Q: How does a small helical binder cover a surface where hydrophobic side chains lie among charged ones? The target is the addiction module toxin RelE from a Planctomycetota bacterium.

Target sequence: MRFIEAAPFSRKRPSLMTDDELQALLRHLAEHPQSGDAIPGTGGFRKIRWANSQRKKGKRSGSRTIYLFVSLVDTIHLLTIYDHEDKDDLTSAEKRELATIAKDLKALAKQKGKTP

Starting binder: NNASKGKKTLAQRILIGLAFSVVTFVREDFFDVPDKILNDSLDELESLAEKAEKRGGKDKKLYKKLRKAARKLLRYAIKNN

Predicted structure:
């Protein structure tokens, strides 16, 4: 299992999750890449809630990580992370556009999978 | 809501993440894409990410630009590999 940490994830993650919590998340996703909740209509984007010990307001809440698992190349794209208090709505149009991009990414990955 | 406060929408955050992730994927997996195109894509994405940080959902064109940037590199890589 390979993890690609996108810049928005890497930049925000330390404020929401410790290094140890990140390693626990990565270990969990390596064993259970489909454990996150599928975001309907997006073509494979998933949301997973994880520990948020960096929260200083004393609320018991996890962070939420958006990721895409591309099974053909054994790769998880960690795209963004946010607090449970942040609004996380996606419109139907936004879901369809994400699905279009996910389809293209999977098509590119398929070309790589044909070249062992 | 985040759009009225100038914060990035979730869609913008996902698209920024996805676009940067595509550049990393193309580079690491050695797809036949010239370094100039990869570097130009990175420069564009850094500029869009900065605009998203400053204006977020207030810039209604930003979502379309982010979508276009993410798809442009993907479509190029698909076509040339």
């Amino acid at each position: 299992m390979r993890f690609i940490e996108a810049a928005p994830f890497s930049r925000k993650r330390p404020s929401l999750m410790t290094d140890d919590e990140l390693q626990a998340l990565l270990r969990h996703l390596a064993e259970h890449p489909q454990s996150g909740d599928a975001i309907p209509g997006t073509g494979g984007f998933r949301k997973i809630r994880w520990a948020n010990s960096q929260r200083k307001k004393g609320k018991r809440s996890g962070s939420r990580t958006i990721y895409l698992f591309v099974s053909l190349v054994d790769t998880i794209h960690l795209l963004t992370i946010y607090d449970h208090e942040d609004k996380d709505d996606l419109t139907s149009a936004e879901k369809r556009e994400l699905a279009t991009i996910a389809k293209d990414l999977k098509a590119l990955a398929k070309q790589k999978g044909k070249t062992p | 809501n985040n759009a009225s406060k100038g914060k990035k929408t979730l869609a913008q955050r996902i698209l920024i993440g996805l676009a940067f992730s595509v550049v990393t994927f193309v580079r690491e997996d050695f797809f036949d894409v010239p370094d100039k195109i990869l570097n130009d894509s990175l420069d564009e994405l850094e500029s869009l990410a900065e605009k998203a940080e400053k204006r977020g959902g207030k810039d209604k064109k930003l979502y379309k630009k982010l979508r276009k940037a993410a798809r442009k590199l993907l479509r190029y890589a698909i076509k040339n590999n």

A: It must bury nonpolar groups without stranding charges. Here its first and third helices make most of the contacts. All structures and outcomes are computed, with no experimental check.

Q: Mutations always refer to the binder, and the residues they touch to the target. What do I14W and I16R do? I14 sits against F45, I66, L90 and L98, and I16 against P8.

A: The calculation strongly disfavors them, and no reliable binding mode emerges. Tryptophan may be too large for that hydrophobic cluster.

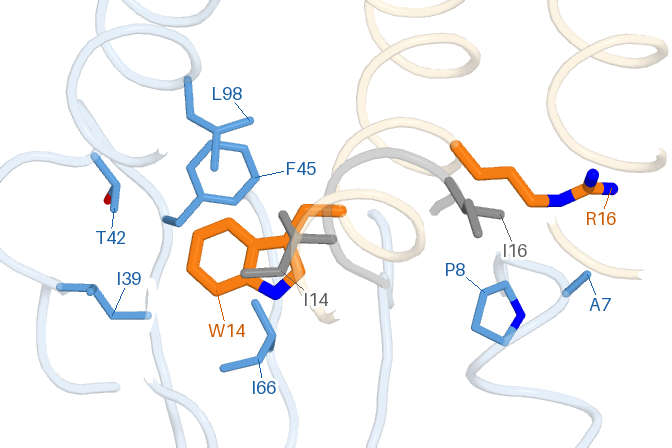
I14W and I16R near target P8, F45, I66 and L98, with old side chains gray, new ones orange and target residues blue. These views use one predicted model apiece and draw its polar contacts as dashes; the discussion ignores those that don't recur across predictions.

Q: And L10N, A11W, F20V and F31W? L10 touches Y82, D88 and L90; A11 touches E94; F20, A7; and loop residue F31, L108 and K112.

A: This is a poorer predicted binder. Binder W11 reaches E97 and L98 too, but N10 loses L90 while hydrogen-bonding to the K87 backbone, and V20 and W31 make no lasting contact. Lost nonpolar packing may explain it.

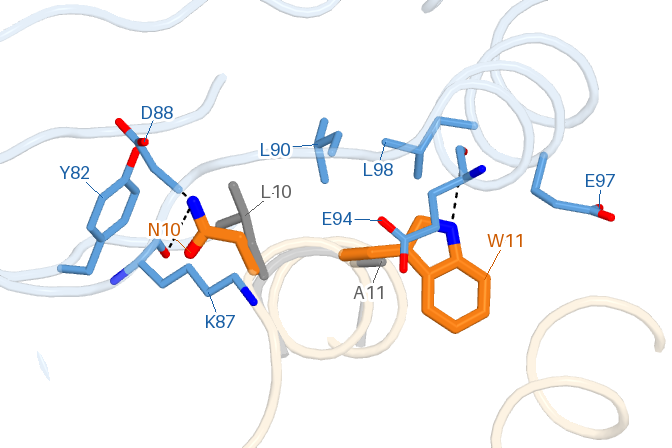
L10N and A11W near target Y82, L90 and E94.

Q: What about I14L, G17K, Y63L and R75Y? I14 occupies its cluster and G17 grazes A6, P8 and L79. In the third helix, Y63 meets E94 and E97, and R75 pairs with D104.

A: The modelled interaction gets much weaker. K17 hydrogen-bonds to T80, but L14 trades F45 and L90 for L79, and positions 63 and 75 disengage. Lysine may be crowding the first helix.

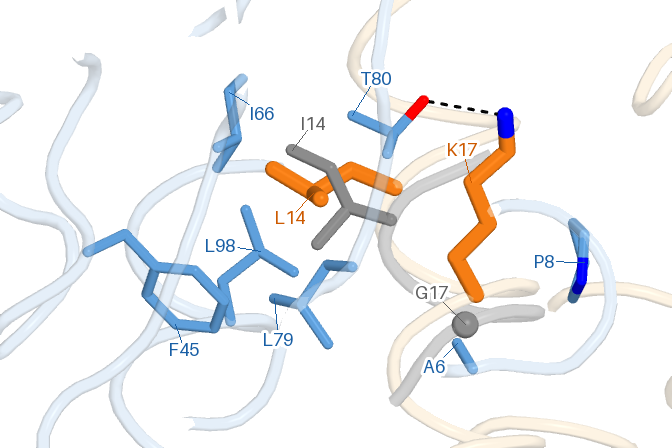
I14L and G17K near target F45, L79 and T80.

Q: Y63I, L74W, A77K and I78A all alter the third helix. Besides Y63's glutamate contacts, L74 touches D104 and L105, A77 touches L108, and I78 both D104 and L108.

A: They are predicted to be very harmful, leaving the binder's placement uncertain. The helix-to-helix fit is probably disrupted.

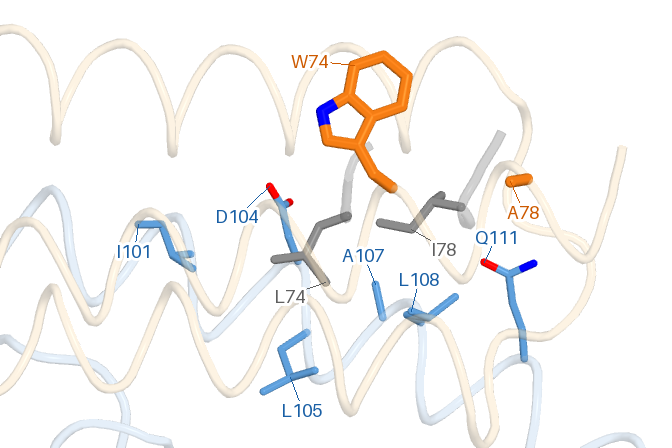
I78A and L74W, overlaid on the earlier design's pose, near target D104, L105 and L108.

Q: What of S4I, in a loop with no stable target contact, and G17A, where glycine only brushes the surface?

A: The calculation favors the pair, and both carry forward in the best design so far. Binder I4 stays unengaged, while A17 rests on P8 and L79. Its methyl plausibly fills a small gap and steadies the helix, though neither mutation is tested alone.

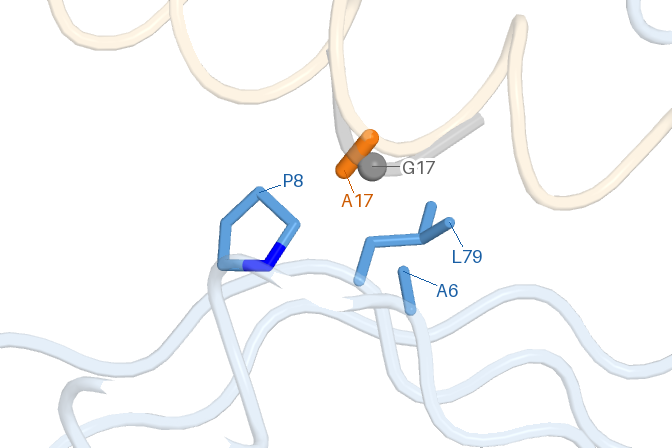
G17A near target A6, P8 and L79.

Q: On that background, how do I14Y, D29W, F31Y and L74K fare? I14 now touches F45, I66 and L98, and L74 still meets D104 and L105. D29 pairs with R2 and, like F31, contacts K112.

A: They are predicted to be highly deleterious, with no dependable complex. Polar groups at 14 and 74 may be costly to bury.

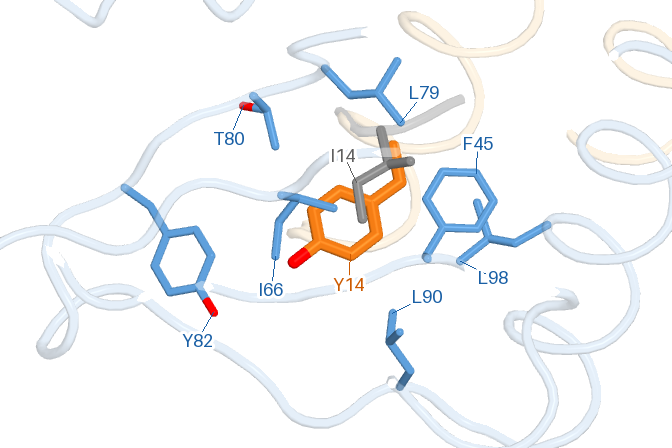
I14Y near target F45, I66 and L98.

Q: And K7P, in a loop free of steady contacts, with R75Q, which removes a salt bridge to D104?

A: These are predicted to be neutral and are not kept. Binder P7 stays unengaged and Q75 only skims D104. The bridge seems dispensable, perhaps because binder R71 also pairs with D104.

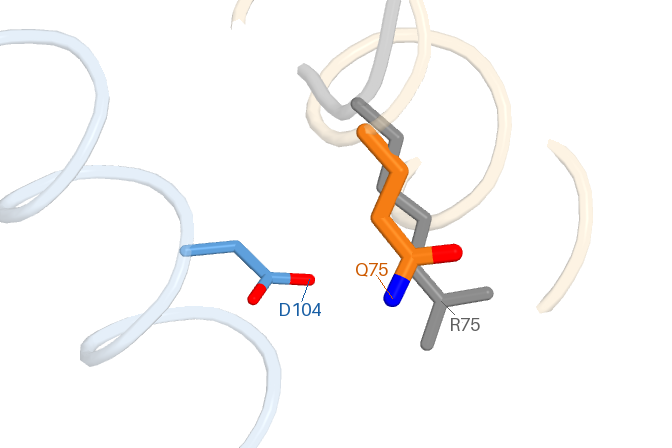
R75Q near target D104.

Q: S21 hydrogen-bonds to H77, while R67 pairs with E97 and touches I101. What follows from S21E and R67H?

A: The modelled interaction hardly changes, so neither stays. E21 retains the H77 bond, and H67 hydrogen-bonds to T100 and the E97 backbone. The polar contacts may be roughly equivalent.

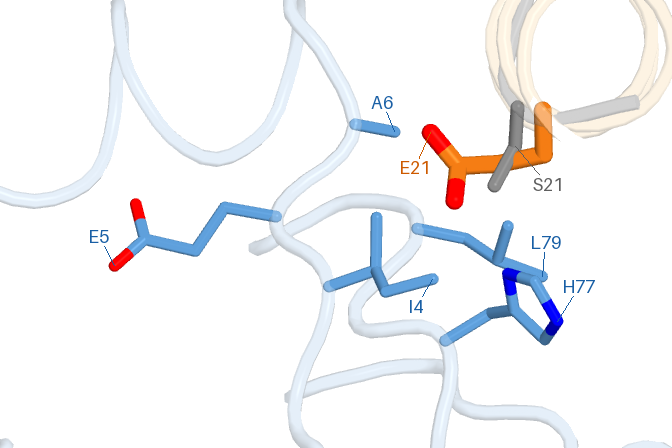
S21E near target A6 and H77.

Q: What about A17Y, against P8 and L79, together with R67I, beside E97 and I101?

A: That gives a far poorer predicted binder. Y17 adds T80, and I67 keeps its packing without the salt bridge. Binder R13 loses a bond to the I81 backbone, so the ring may be displacing the first helix.

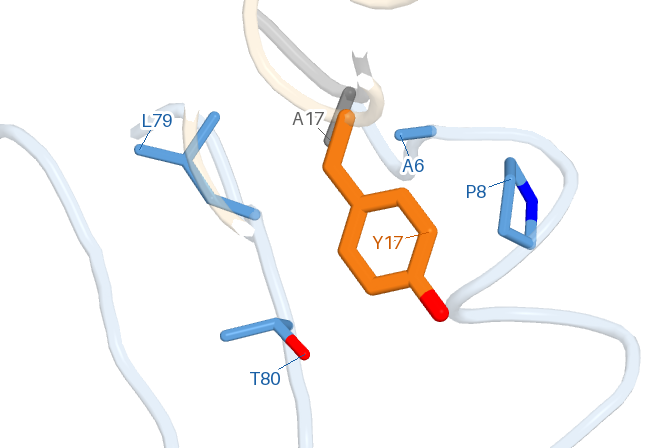
A17Y near target P8, L79 and T80.

Q: T24 rests on I4, and R71 lies along T100 and I101 while pairing with D104. How do T24F and R71Y compare?

A: They are predicted to be harmless, without earning a place. Both rings keep the old packing partners, which may offset the lost salt bridge.

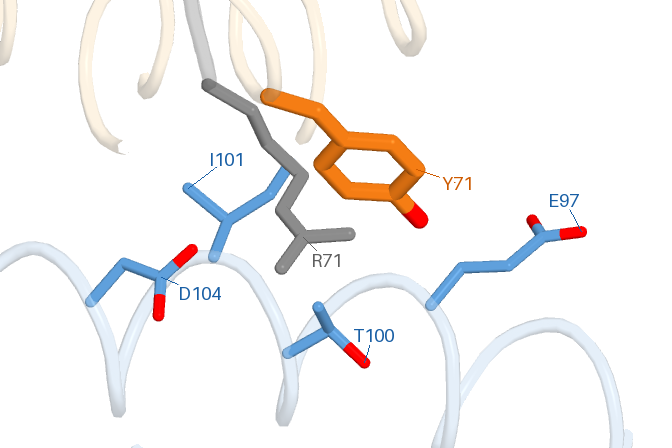
R71Y near target T100, I101 and D104.

Q: Consider A11R, R13N, R71F and L74K. A11 touches E94, R13 hydrogen-bonds to T80 and the I81 backbone, and R71 and L74 flank D104.

A: The calculation disfavors this set heavily and cannot place the binder convincingly. Lysine against L105 is a suspect, but three other mutations accompany it.

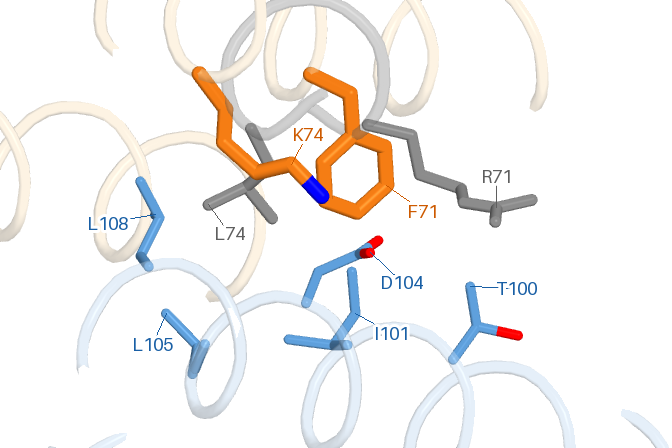
L74K and R71F near target I101, D104 and L105.

Q: And A17P with L74M, changing the residues over P8 and L79 and over D104 and L105?

A: The modelled interaction weakens sharply. Both keep their partners and M74 adds L108, yet binder R13 and S21 lose their hydrogen bonds. Proline, lacking a backbone NH, probably distorts the helix between them.

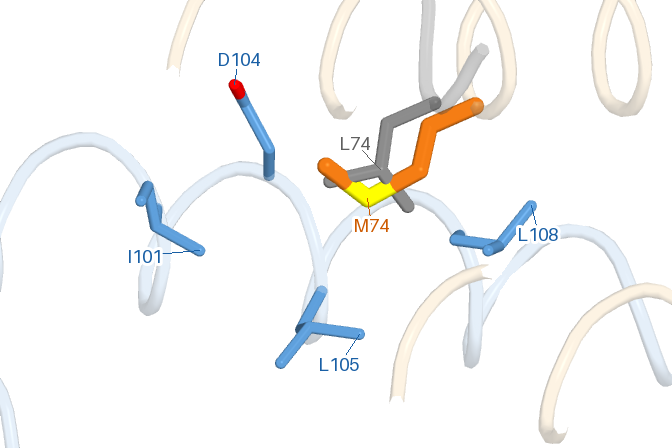
L74M near target D104, L105 and L108.

Q: What do R13M, F25Y, E28Q and R67A do? R13 bonds to T80 and I81, E28 pairs with R2, and R67 with E97. F25 nestles among I4, V73, H77, L105, L108 and A109.

A: They are predicted to be beneficial, and all four enter the best design so far. M13 only grazes T80 and Y82, Y25 exchanges V73 and A109 for R2, Q28 hydrogen-bonds to R2, and A67 still touches E97. Binder F20 and V22 gain nonpolar contacts, suggesting better seating, but no single mutation can be credited.

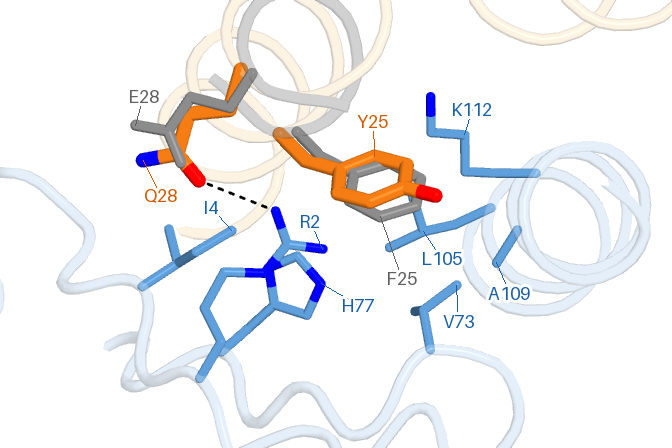
F25Y and E28Q near target R2, I4 and H77.

Q: From there, what about T9H, L18Y, F20W and R75H? Loop residue T9 skims D88 and E94, L18 touches F45 and I101, F20 covers A7 and P8, and R75 pairs with D104.

A: This predicted binder is much poorer. Y18 leaves F45 and hydrogen-bonds to D104, W20 loses P8, and neither histidine holds a contact. Pulling position 18 away from the hydrophobic cluster is a likely cost.

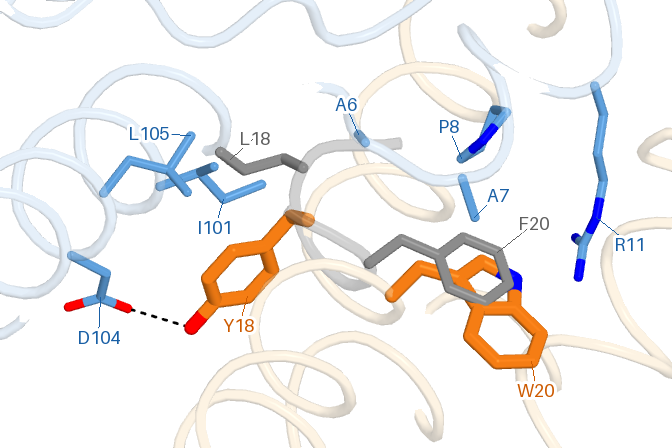
L18Y and F20W near target A7, P8, I101 and D104.

Q: And L10K, A11K, Q28K and I78N? L10 touches Y82 and L90, A11 touches E94, Q28 bonds to R2, and I78 lies against D104, A107 and L108.

A: They are predicted to be severely deleterious, with no trustworthy binding mode. Two hydrophobic contacts turn polar, and K28 may repel R2.

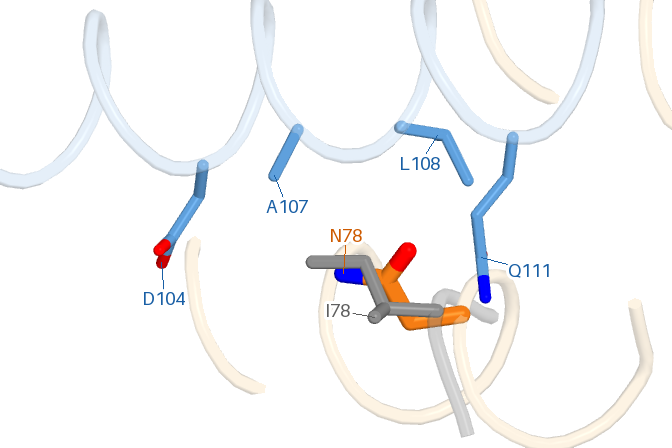
I78N near target D104, A107 and L108.

Q: What happens with I14V, among F45, I66 and L98, and L74H, against D104 and L105?

A: The calculation strongly disfavors them, and the complex is uncertain. Valine may underfill its pocket, and histidine may suit L105 poorly.

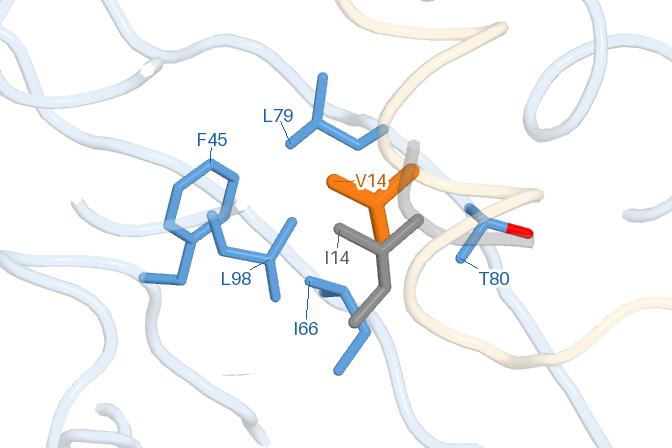
I14V near target F45, I66 and L98.

Q: Y25 spans R2, I4, H77, L105 and L108, and Q28 bonds to R2. How about Y25M and Q28E?

A: The pair is predicted to be neutral and is set aside. M25 keeps I4, H77 and L105, and E28 restores the R2 salt bridge. A ring therefore seems optional at 25.

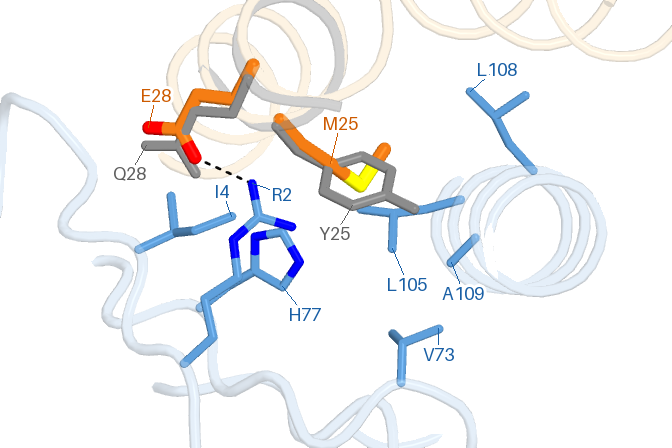
Y25M and Q28E near target R2, I4 and L105.

Q: And A17Q, over P8 and L79, with I78L, over D104, A107 and L108?

A: The modelled interaction becomes far weaker. Q17 hydrogen-bonds to the F9 and L79 backbones, while L78 loses D104. The new bonds may not repay the cost of burying a larger, polar side chain.

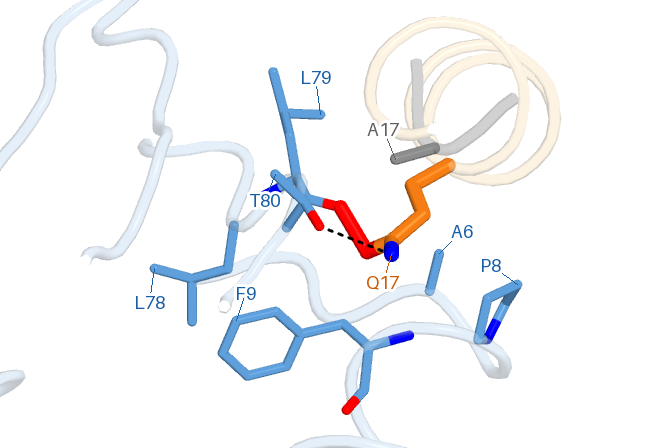
A17Q near target P8, F9 and L79.

Q: What of I14V, A17I, E53W and N81Y? I14 fills its cluster, A17 meets P8 and L79, second-helix E53 pairs with R11, and terminal N81 grazes Q111.

A: They are predicted to be very harmful. V14 loses I66, I17 adds A6, W53 trades the salt bridge for packing on P8 and R11, and Y81 remains marginal. A gap at 14 and crowding at 17 could both contribute.

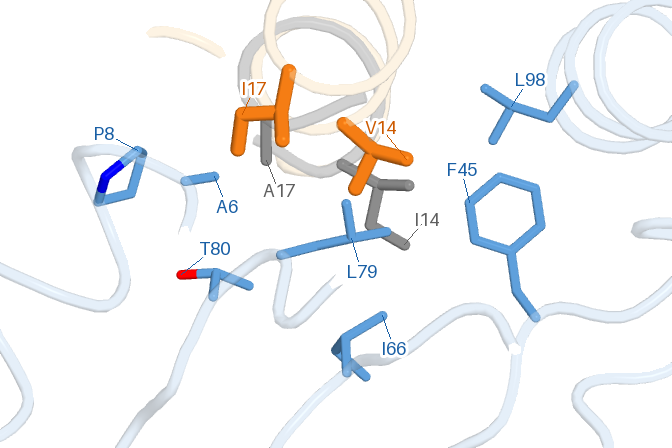
A17I and I14V near target P8, F45, I66 and L79.

Q: Which design is best overall?

A: The one carrying S4I, R13M, G17A, F25Y, E28Q and R67A. It is a far better predicted binder than the start, with a confidently modelled interface.

Final binder: NNAIKGKKTLAQMILIALAFSVVTYVRQDFFDVPDKILNDSLDELESLAEKAEKRGGKDKKLYKKLAKAARKLLRYAIKNN

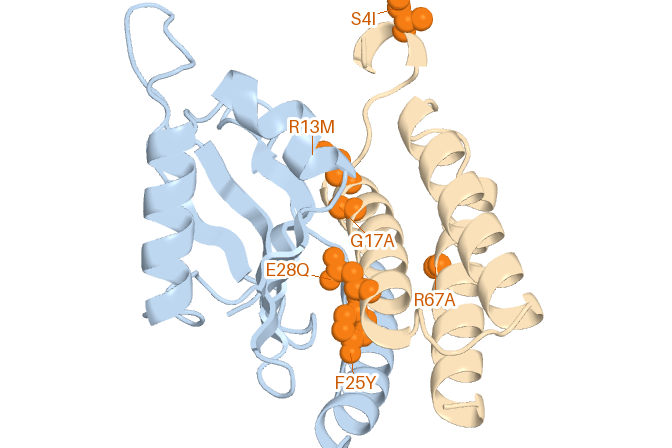
The final complex, with the target pale blue, the binder pale orange and side chains that differ from the start as orange spheres.

Q: What does this target want from a binder?

A: The predictions favor a closely fitted hydrophobic face. On the first helix, that means L10 against target Y82 and L90, I14 against F45, I66 and L98, a small alanine at 17 against P8 and L79, and L18 against F45 and I101. Position 25 takes a sizeable, mostly nonpolar side chain. On the third helix, L74 and I78 cover target L105 and L108.

Polar partners for target R2, R11, H77 and D104 line the edges, where the predictions tolerate more variety, including loss of the salt bridge from binder 67, 71 or 75. They disfavor designs with bulk or proline at 17, polar residues at 10 or 78, or any tested replacement of I14, L18 or L74. Those mutations always come with others, so their individual effects remain inferences.